Mutating a nanobody against ferrous iron transport protein A

The target, ferrous iron transport protein A from a Deltaproteobacteria bacterium: MPPLSTLPAGESGEIAAINADHHTISRLHSTGFSVQTQVQMIQNTGKGPLIVFVRGTEIALGRREADSIMITGTNSLEEAEK

The starting nanobody (VHH): QVQLQESGGGLVQAGGSLRLSCAASRSLSNLLLMNWYRQPPGMQRELVATILRSGITYYADSVKGRFTISRDRARNTVYLQMNSLKPEDTGVYYCNAVILKEDGTTFDDYWGQGTQVTVSS

Predicted complex (target, then binder):
């Protein structure tokens, strides 16, 4: 499972795991990142923060945080049910 | 379709200032973010600054403290205030907008034609 930090702009995936301490998981969860949530990459230039679209809003994410979020699935959005 | 038009480029001496404008052809209620990129002579296009729909901003390290991105929602215009300009800031500056499509899940990416900025020593 690749980390979210490797997802190219315009592609999407489903959060499969968050490999972080409980404090970090709690903060990410309150922001809208949880297992089975769809995430789309808006902007990933390789430097600075990533900009992702999750639960209908654009959110900036640090690269270290994005390295902790494991994704699966396709670039397709057929699996929108949760 | 959205059209973006940059303006405000030109020739300026090192240490000087310019303000770039990027006007959108219509109101962008589905706009997620706006960027400024630049392409120096003979180099690849690089991100300069970002402003999110929320108003949060990000800057490339090379321009932090010198450049400011801002937005006038009423005029559908994004600005780049460039202060303390250096010869290495020379390049074509592009405005870029990312918008949410009608499906609510995919994005369109729009670019302006670019405006030349030349900083002489």
């Amino acid at each position: 499972m690749p980390p979210l930090s490797t997802l190219p702009a315009g592609e999407s995936g489903e959060i499969a795991a968050i490999n972080a301490d409980h404090h970090t998981i709690s903060r990410l969860h309150s922001t809208g990142f949880s297992v089975q949530t769809q995430v789309q990459m808006i902007q990933n230039t390789g430097k600075g923060p990533l900009i992702v679209f999750v639960r209908g809003t654009e959110i900036a994410l640090g690269r270290r945080e994005a390295d902790s979020i494991m994704i699966t699935g396709t670039n397709s959005l057929e699996e929108a049910e949760k | 379709q959205v059209q973006l038009q940059e303006s405000g480029g030109g020739l300026v001496q090192a240490g000087g200032s310019l303000r770039l404008s990027c006007a959108a052809s219509r109101s962008l209620s589905n706009l997620l973010l706006m960027n400024w990129y630049r392409q120096p002579p003979g180099m690849q296009r690089e991100l300069v600054a970002t402003i999110l729909r929320s108003g949060i901003t990000y800057y490339a390290d090379s321009v932090k403290g010198r450049f400011t991105i801002s937005r006038d929602r009423a005029r559908n215009t994004v600005y780049l205030q460039m202060n303390s300009l250096k010869p290495e800031d020379t390049g074509v500056y592009y405005c870029n907008a990312v918008i949410l499509k009608e499906d609510g899940t995919t994005f369109d990416d729009y670019w302006g034609q670019g405006t030349q900025v030349t900083v002489s020593s």

Numbering is sequential along each chain, not by an antibody scheme. All structures and outcomes here are model predictions, not experimental results.

The site is a face of strands and loops where the target exposes hydrophobic Ile42, Pro49, Ile51, Phe53 and Ala60, with polar Gln40, Gln43 and Glu58 alongside. The starting binder puts Leu32 and Leu33 (CDR1), Leu52 and Tyr58 (CDR2), and Val98, Leu100 and Phe107 (CDR3) against the hydrophobic patch. Its Asn35 and Thr50 hydrogen bond to target Gln43, and its Arg53 forms a salt bridge with target Glu58. All mutations are in the binder, and each variant is built on the current lead, the best design so far.

Honestly, the p.Tyr58Glu plus p.Thr105Arg variant looks like an improvement in predicted binding, and it replaces the start as the current lead. The binder's new Glu58 keeps the tyrosine's contacts with target Pro49 and Ala60 but gives up Ile51. In CDR3, Arg105 makes the same backbone hydrogen bond to target Gln40 as the threonine. The contacts don't explain the gain.

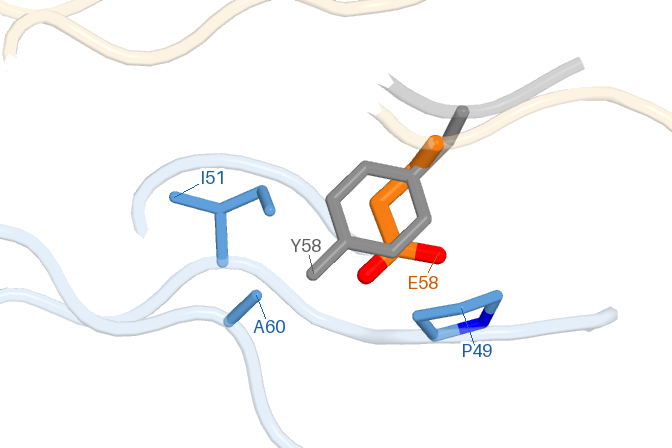
The p.Tyr58Glu mutation beside target Pro49, Ile51 and Ala60, with the old side chain gray, the new one orange and target residues blue. Only one of the repeated predictions is pictured each time, with dashes for its possible hydrogen bonds; the text counts only contacts that most of the models share.

Once p.Val98Ile and p.Thr106Gly are introduced in CDR3, the binder is predicted to bind more tightly, so both carry forward. Val98 only grazes target Ile42, while isoleucine, a carbon larger, rests against it and plausibly fills a small hydrophobic gap. Gly106 brushes target Gln40, where the threonine has no stable contact, and binder Arg105 loses its bond to that glutamine.

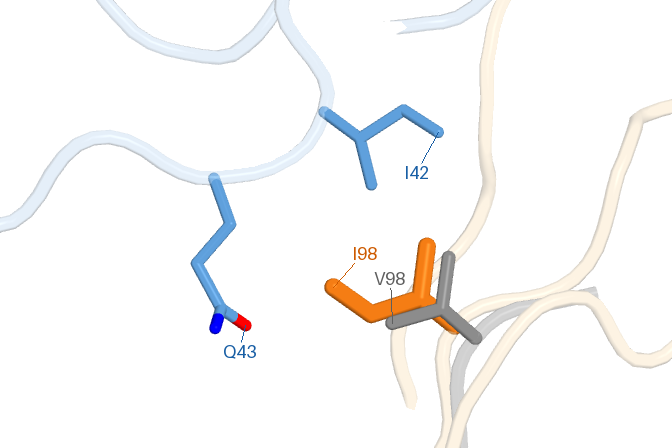
The p.Val98Ile mutation beside target Ile42 and Gln43.

Introduced into the current lead, p.Leu33Phe, p.Leu100Ile and p.Phe107Ser produce a large predicted loss in binding and are dropped. The binder docks differently. Its Phe33 adds target Pro49 and Ala60 to the leucine's Ile51 contact, but Ile100 leaves target Phe53 for Glu58. Ser107 merely skims target Ile51 and Glu58, where the phenylalanine covers Gln40, Ile42 and Phe53. Removing that much hydrophobic surface is a likely cause.

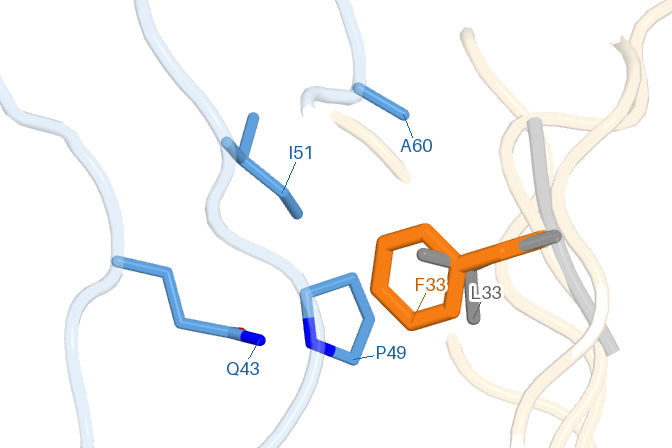
The p.Leu33Phe mutation near target Gln43, Pro49, Ile51 and Ala60, with the old binder overlaid on the new pose.

A quick pass on p.Arg53Ser with p.Ile56Gly in CDR2 suggests much weaker predicted binding, and the lead stays. Arginine lies along target Glu58 and pairs with its charge, whereas short, neutral serine does neither. Binder position 56 has no lasting contact either way, so the lost salt bridge is the natural suspect, though glycine could also loosen the loop.

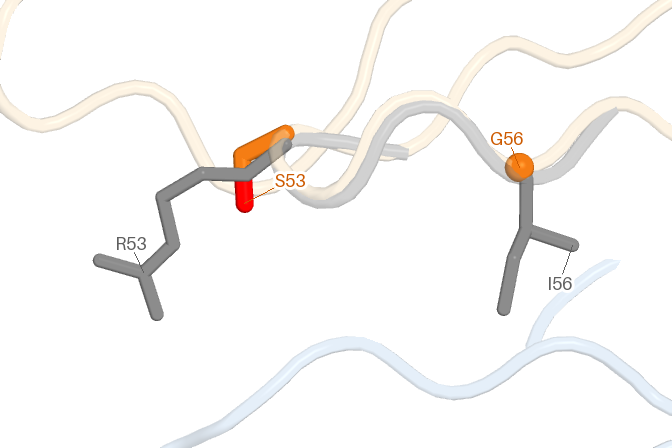
The p.Arg53Ser and p.Ile56Gly mutations, with the old binder overlaid on the new pose and no target residue close enough to draw.

The p.Glu102Arg plus p.Asp108Asn variant, set against the current lead, is predicted to be a far weaker binder and is discarded. Neither CDR3 position holds on to the target before or after, yet the pose changes. Direct contacts offer no explanation, although the more positive loop might settle differently.

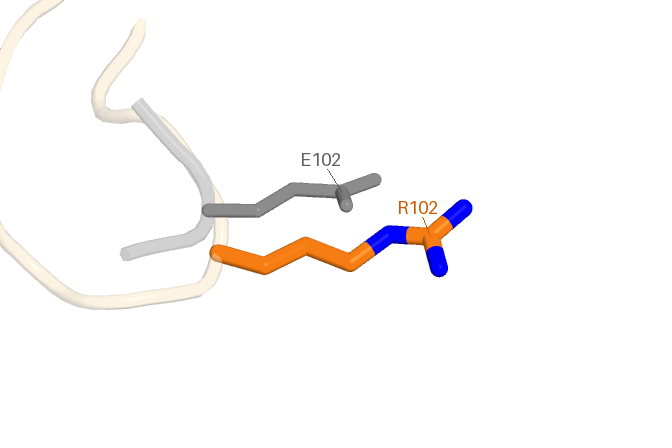
The p.Glu102Arg mutation, with the old binder overlaid on the new pose and no target residue close enough to draw.

For p.Ser29Pro, p.Lys101Arg and p.Asp109His together, predicted affinity is higher, and this becomes the current lead. Pro29 in CDR1 stays off the target, like the serine, but the previously idle CDR3 positions now engage its C-terminal tail. Arg101 leans on target Glu78 and hydrogen bonds to its backbone. His109 bonds to target Glu79, lies against Glu81 and pairs backbone to backbone with Ala80 and Lys82. Binder Gly104 also gains a backbone hydrogen bond to target Gln40. Removing an aspartate near such an acidic tail may ease repulsion.

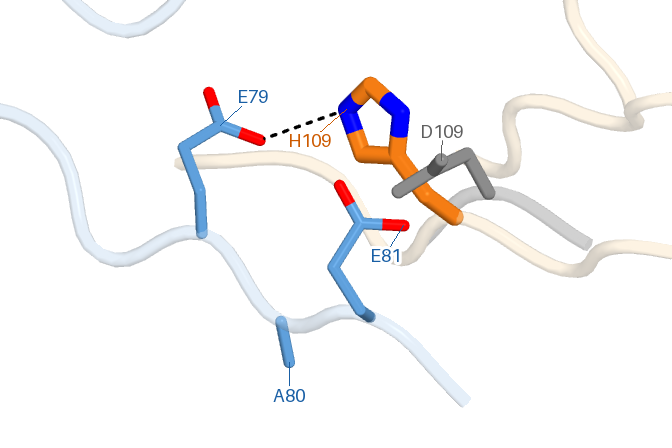
The p.Asp109His mutation beside target Glu79, Ala80 and Glu81.

The CDR3 combination of p.Ile99Thr, p.Asp103Ser and p.Asp108Asn honestly looks like a step forward in modelled binding, and all three are kept. Positions 99 and 103 have no persistent contact in either form, and Asn108 gives up the aspartate's contact with target Lys82. Binder Phe107, however, picks up target Met41. In this new lead, Arg101 forms a salt bridge with target Glu78, Gly106 bonds to Gln40 through the backbone, and His109 no longer holds the tail. The benefit may come indirectly, from loop shape or reduced negative charge. Evidently p.Asp108Asn is tolerable in this background.

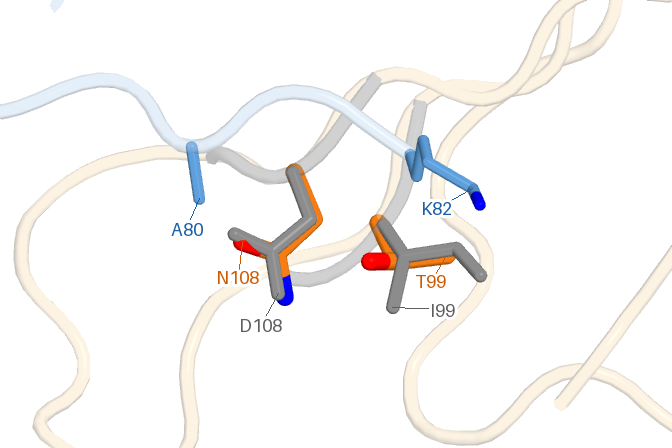
The p.Asp108Asn and p.Ile99Thr mutations, with target Ala80 and Lys82.

Once p.Glu58Asp, p.Arg101Lys and p.His109Asp go in, the binder is expected to be weaker, so the lead holds. The binder's shorter Asp58 keeps target Pro49 but misses Ala60. Lys101 swaps the salt bridge with target Glu78 for one with Glu81, and position 109 is unengaged as either residue. Shorter reach and restored negative charge could both contribute.

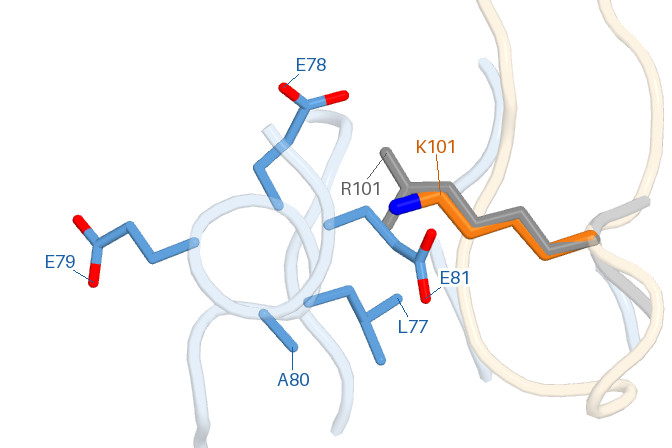
The p.Arg101Lys mutation beside the target's Leu77 to Glu81 stretch.

Added to the current lead, p.Arg53Lys, p.Gly104Ile and p.Gly106Tyr cause a steep drop in predicted binding and are set aside. Lys53 keeps a backbone hydrogen bond to target Glu58 but loses the packing and salt bridge, despite its positive charge. Ile104 retains its bond to target Gln40 and adds Phe53, while Tyr106 loses Gln40 and just grazes Leu77. The pose shifts, taking binder Phe107 off target Met41 and Phe53, and binder Arg101 out of its salt bridge. Bulk in place of the glycines may crowd CDR3.

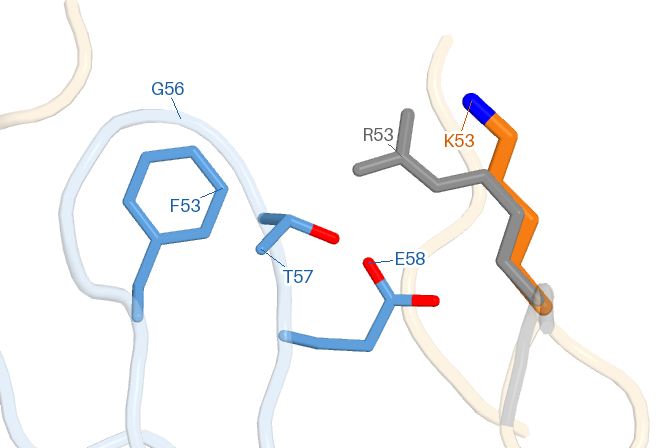
The p.Arg53Lys mutation near target Phe53, Gly56, Thr57 and Glu58.

A quick look at p.Leu33Ile, p.Asn35Gly and p.Arg53Leu shows far poorer predicted binding, and none is retained. No reliable docking emerges, so the new contacts are unknown. The replaced residues engage target Ile51, Gln43 and Glu58, respectively. Glycine has no side chain to hydrogen bond with and leucine has no charge, so the binder probably loses polar anchors that orient it.

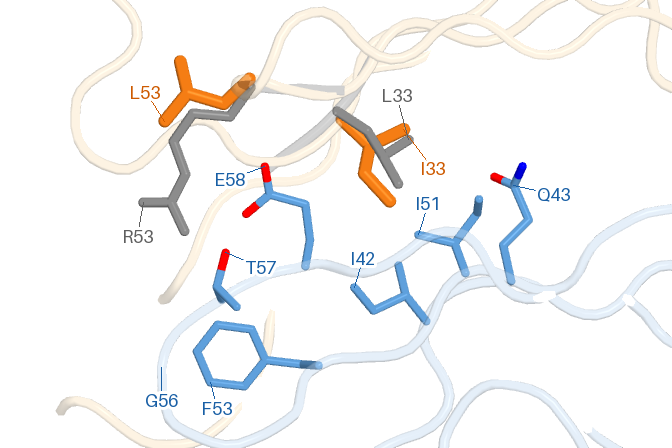
The p.Leu33Ile and p.Arg53Leu mutations, overlaid on the earlier design's pose near target Ile42, Gln43, Ile51, Phe53 and Glu58.

The p.Glu58Asp, p.Gly104Phe and p.Gly106Ala variant, compared with the current lead, is a much weaker binder in the model and goes no further. Binder Asp58 again misses target Ala60. Both former glycines lose their backbone bonds to target Gln40, with Phe104 finding no partner and Ala106 resting on target Glu81. Binder Arg101 loses its salt bridge and Phe107 leaves target Met41. The loop may need a shape that glycine adopts most easily.

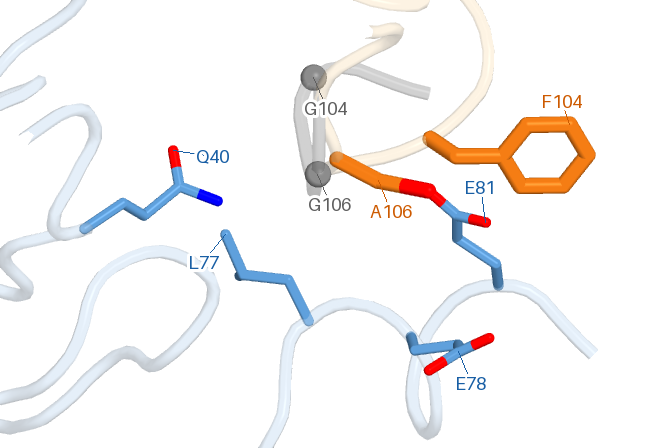
The p.Gly106Ala and p.Gly104Phe mutations near target Gln40, Leu77, Glu78 and Glu81.

With p.Leu32Trp and p.Tyr110Ser, computed affinity is far lower, leaving the lead unchanged. Leu32 sits against target Phe53, but tryptophan finds no stable contact, and binder position 110 has none either way. Binder Leu33 gains target Ile42, yet the salt bridges from Arg53 and Arg101 both break. The large ring may fit poorly here, or losing the tyrosine may unsettle the base of CDR3.

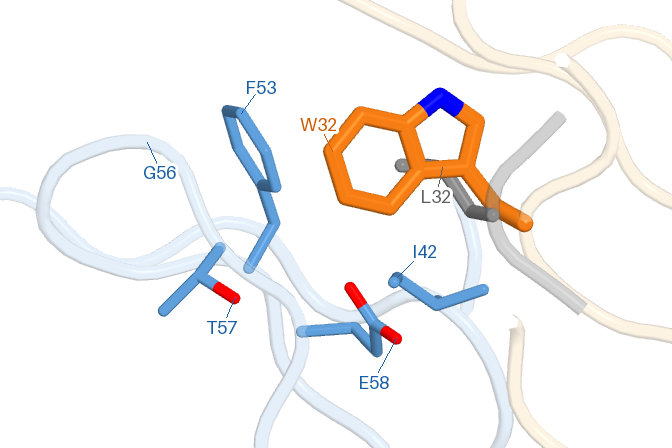
The p.Leu32Trp mutation near target Ile42, Phe53, Gly56, Thr57 and Glu58.

Honestly, the p.Leu52Phe plus p.Arg101Asn variant looks like a big step backward in predicted binding, so it is dropped. Phe52 adds target Ala60 to the leucine's Ile51 and Glu58 contacts, while neutral Asn101 reduces the Glu78 salt bridge to a hydrogen bond. Binder Leu32 reaches target Glu58 and Ser103 bonds to Glu78, but Thr50 releases target Gln43 and both CDR3 glycines release Gln40. The new contacts apparently don't pay for those lost.

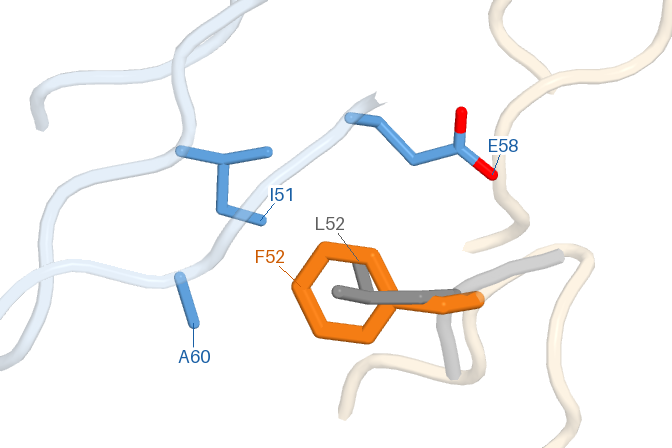
The p.Leu52Phe mutation beside target Ile51, Glu58 and Ala60.

Once p.Leu32Phe, p.Ser54Leu and p.Arg101Ala are in place, predicted binding is much weaker, and the lead stands. Phe32 spreads from target Phe53 onto Ile42 and Glu58, but binder Phe107 loses target Phe53, perhaps displaced by the new ring. Leu54 in CDR2 lacks the serine's backbone bond to target Glu58, and Ala101 only brushes Glu78, with no charge to offer. The binder's own Glu58 also slips off target Ala60.

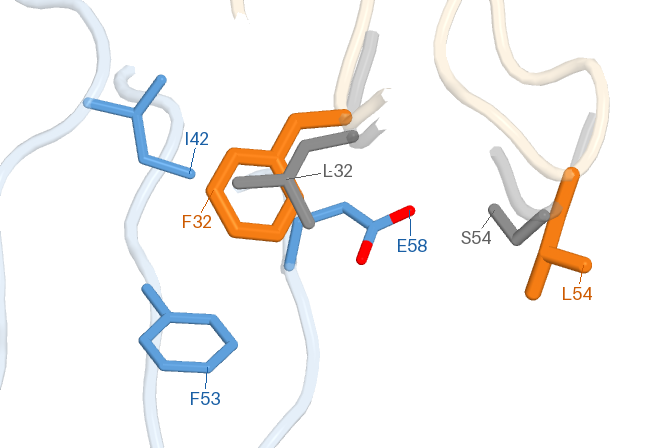
The p.Leu32Phe and p.Ser54Leu mutations near target Ile42, Phe53 and Glu58.

Put into the current lead, p.Gly106Arg and p.Phe107His bring a large predicted loss and are not kept. The binder adopts another pose. Arg106 trades the bond to target Gln40 for a glancing contact with target Glu58. Phe107 spans target Gln40, Met41, Ile42, Phe53 and Leu77, whereas His107 moves to Ile51 and hydrogen bonds to target Glu58. A polar ring probably suits that largely greasy spot less well.

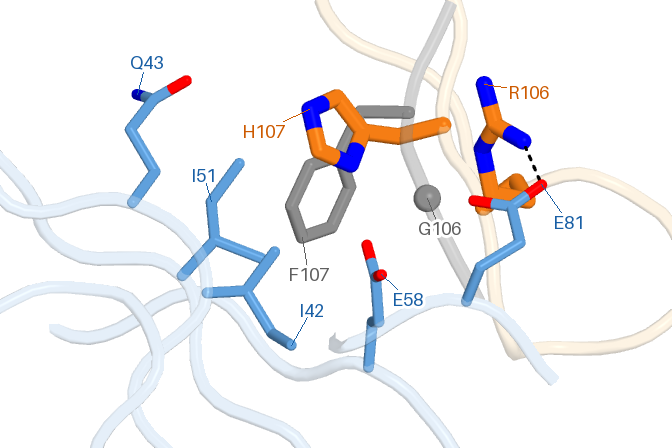
The p.Phe107His and p.Gly106Arg mutations near target Ile42, Gln43, Ile51, Glu58 and Glu81, with the old binder overlaid on the new pose.

A quick pass on p.Phe107Trp, p.Asn108Phe and p.Tyr110Glu points to badly weakened binding in the model, so these are dropped. Trp107 keeps target Ile42 but exchanges the phenylalanine's other partners for Gln43, Ile51 and Glu58. Binder positions 108 and 110 remain unengaged, the pose shifts, and Arg101 loses its salt bridge. Tryptophan may be too large for the phenylalanine's seat, though its companions could share the blame.

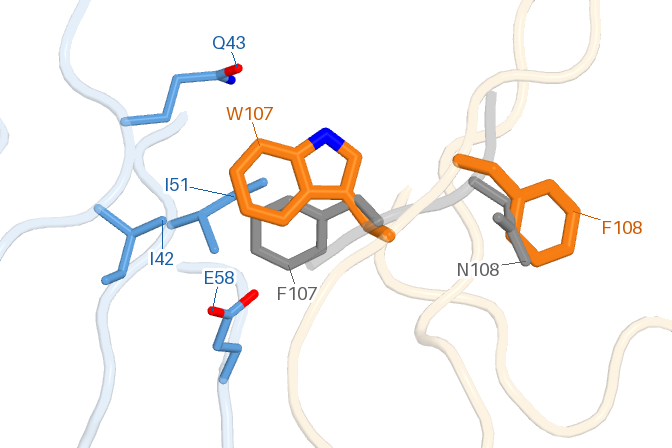
The p.Phe107Trp and p.Asn108Phe mutations near target Ile42, Gln43, Ile51 and Glu58, with the old binder overlaid on the new pose.

The best design overall carries p.Ser29Pro, p.Tyr58Glu, p.Val98Ile, p.Ile99Thr, p.Lys101Arg, p.Asp103Ser, p.Thr105Arg, p.Thr106Gly, p.Asp108Asn and p.Asp109His. It is predicted to bind far better than the start, with a confidently modelled interface.

Its sequence: QVQLQESGGGLVQAGGSLRLSCAASRSLPNLLLMNWYRQPPGMQRELVATILRSGITEYADSVKGRFTISRDRARNTVYLQMNSLKPEDTGVYYCNAITLRESGRGFNHYWGQGTQVTVSS

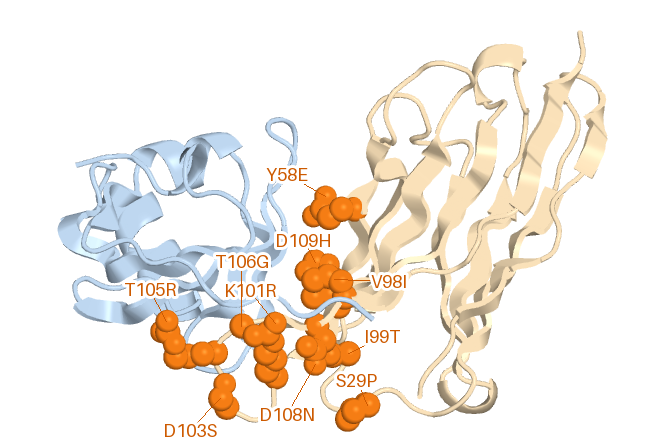
The final complex, with the target pale blue, the binder pale orange and side chains that differ from the start as orange spheres.

Since mutations always come in groups, the lessons are inferences. The predictions favor a hydrophobic center with binder Phe107 across target Met41, Ile42, Phe53 and Leu77. Around it go medium aliphatic side chains: binder Ile98 on target Ile42, Leu32 and Leu100 on Phe53, and Leu33 and Leu52 on Ile51.

At the rim, they favor arginine at binder positions 53 and 101, facing target Glu58 and Glu78, and polar Asn35 and Thr50 facing target Gln43. Glycines at binder 104 and 106 suit the backbone bonds to target Gln40, and glutamate at binder 58 reaches both Pro49 and Ala60. A less acidic CDR3 often goes with gains, though not always. They disfavor replacing that phenylalanine or either arginine, adding side chains to those glycines, and forcing aromatic rings into binder positions 32, 33 or 52, even when the ring itself touches more of the target.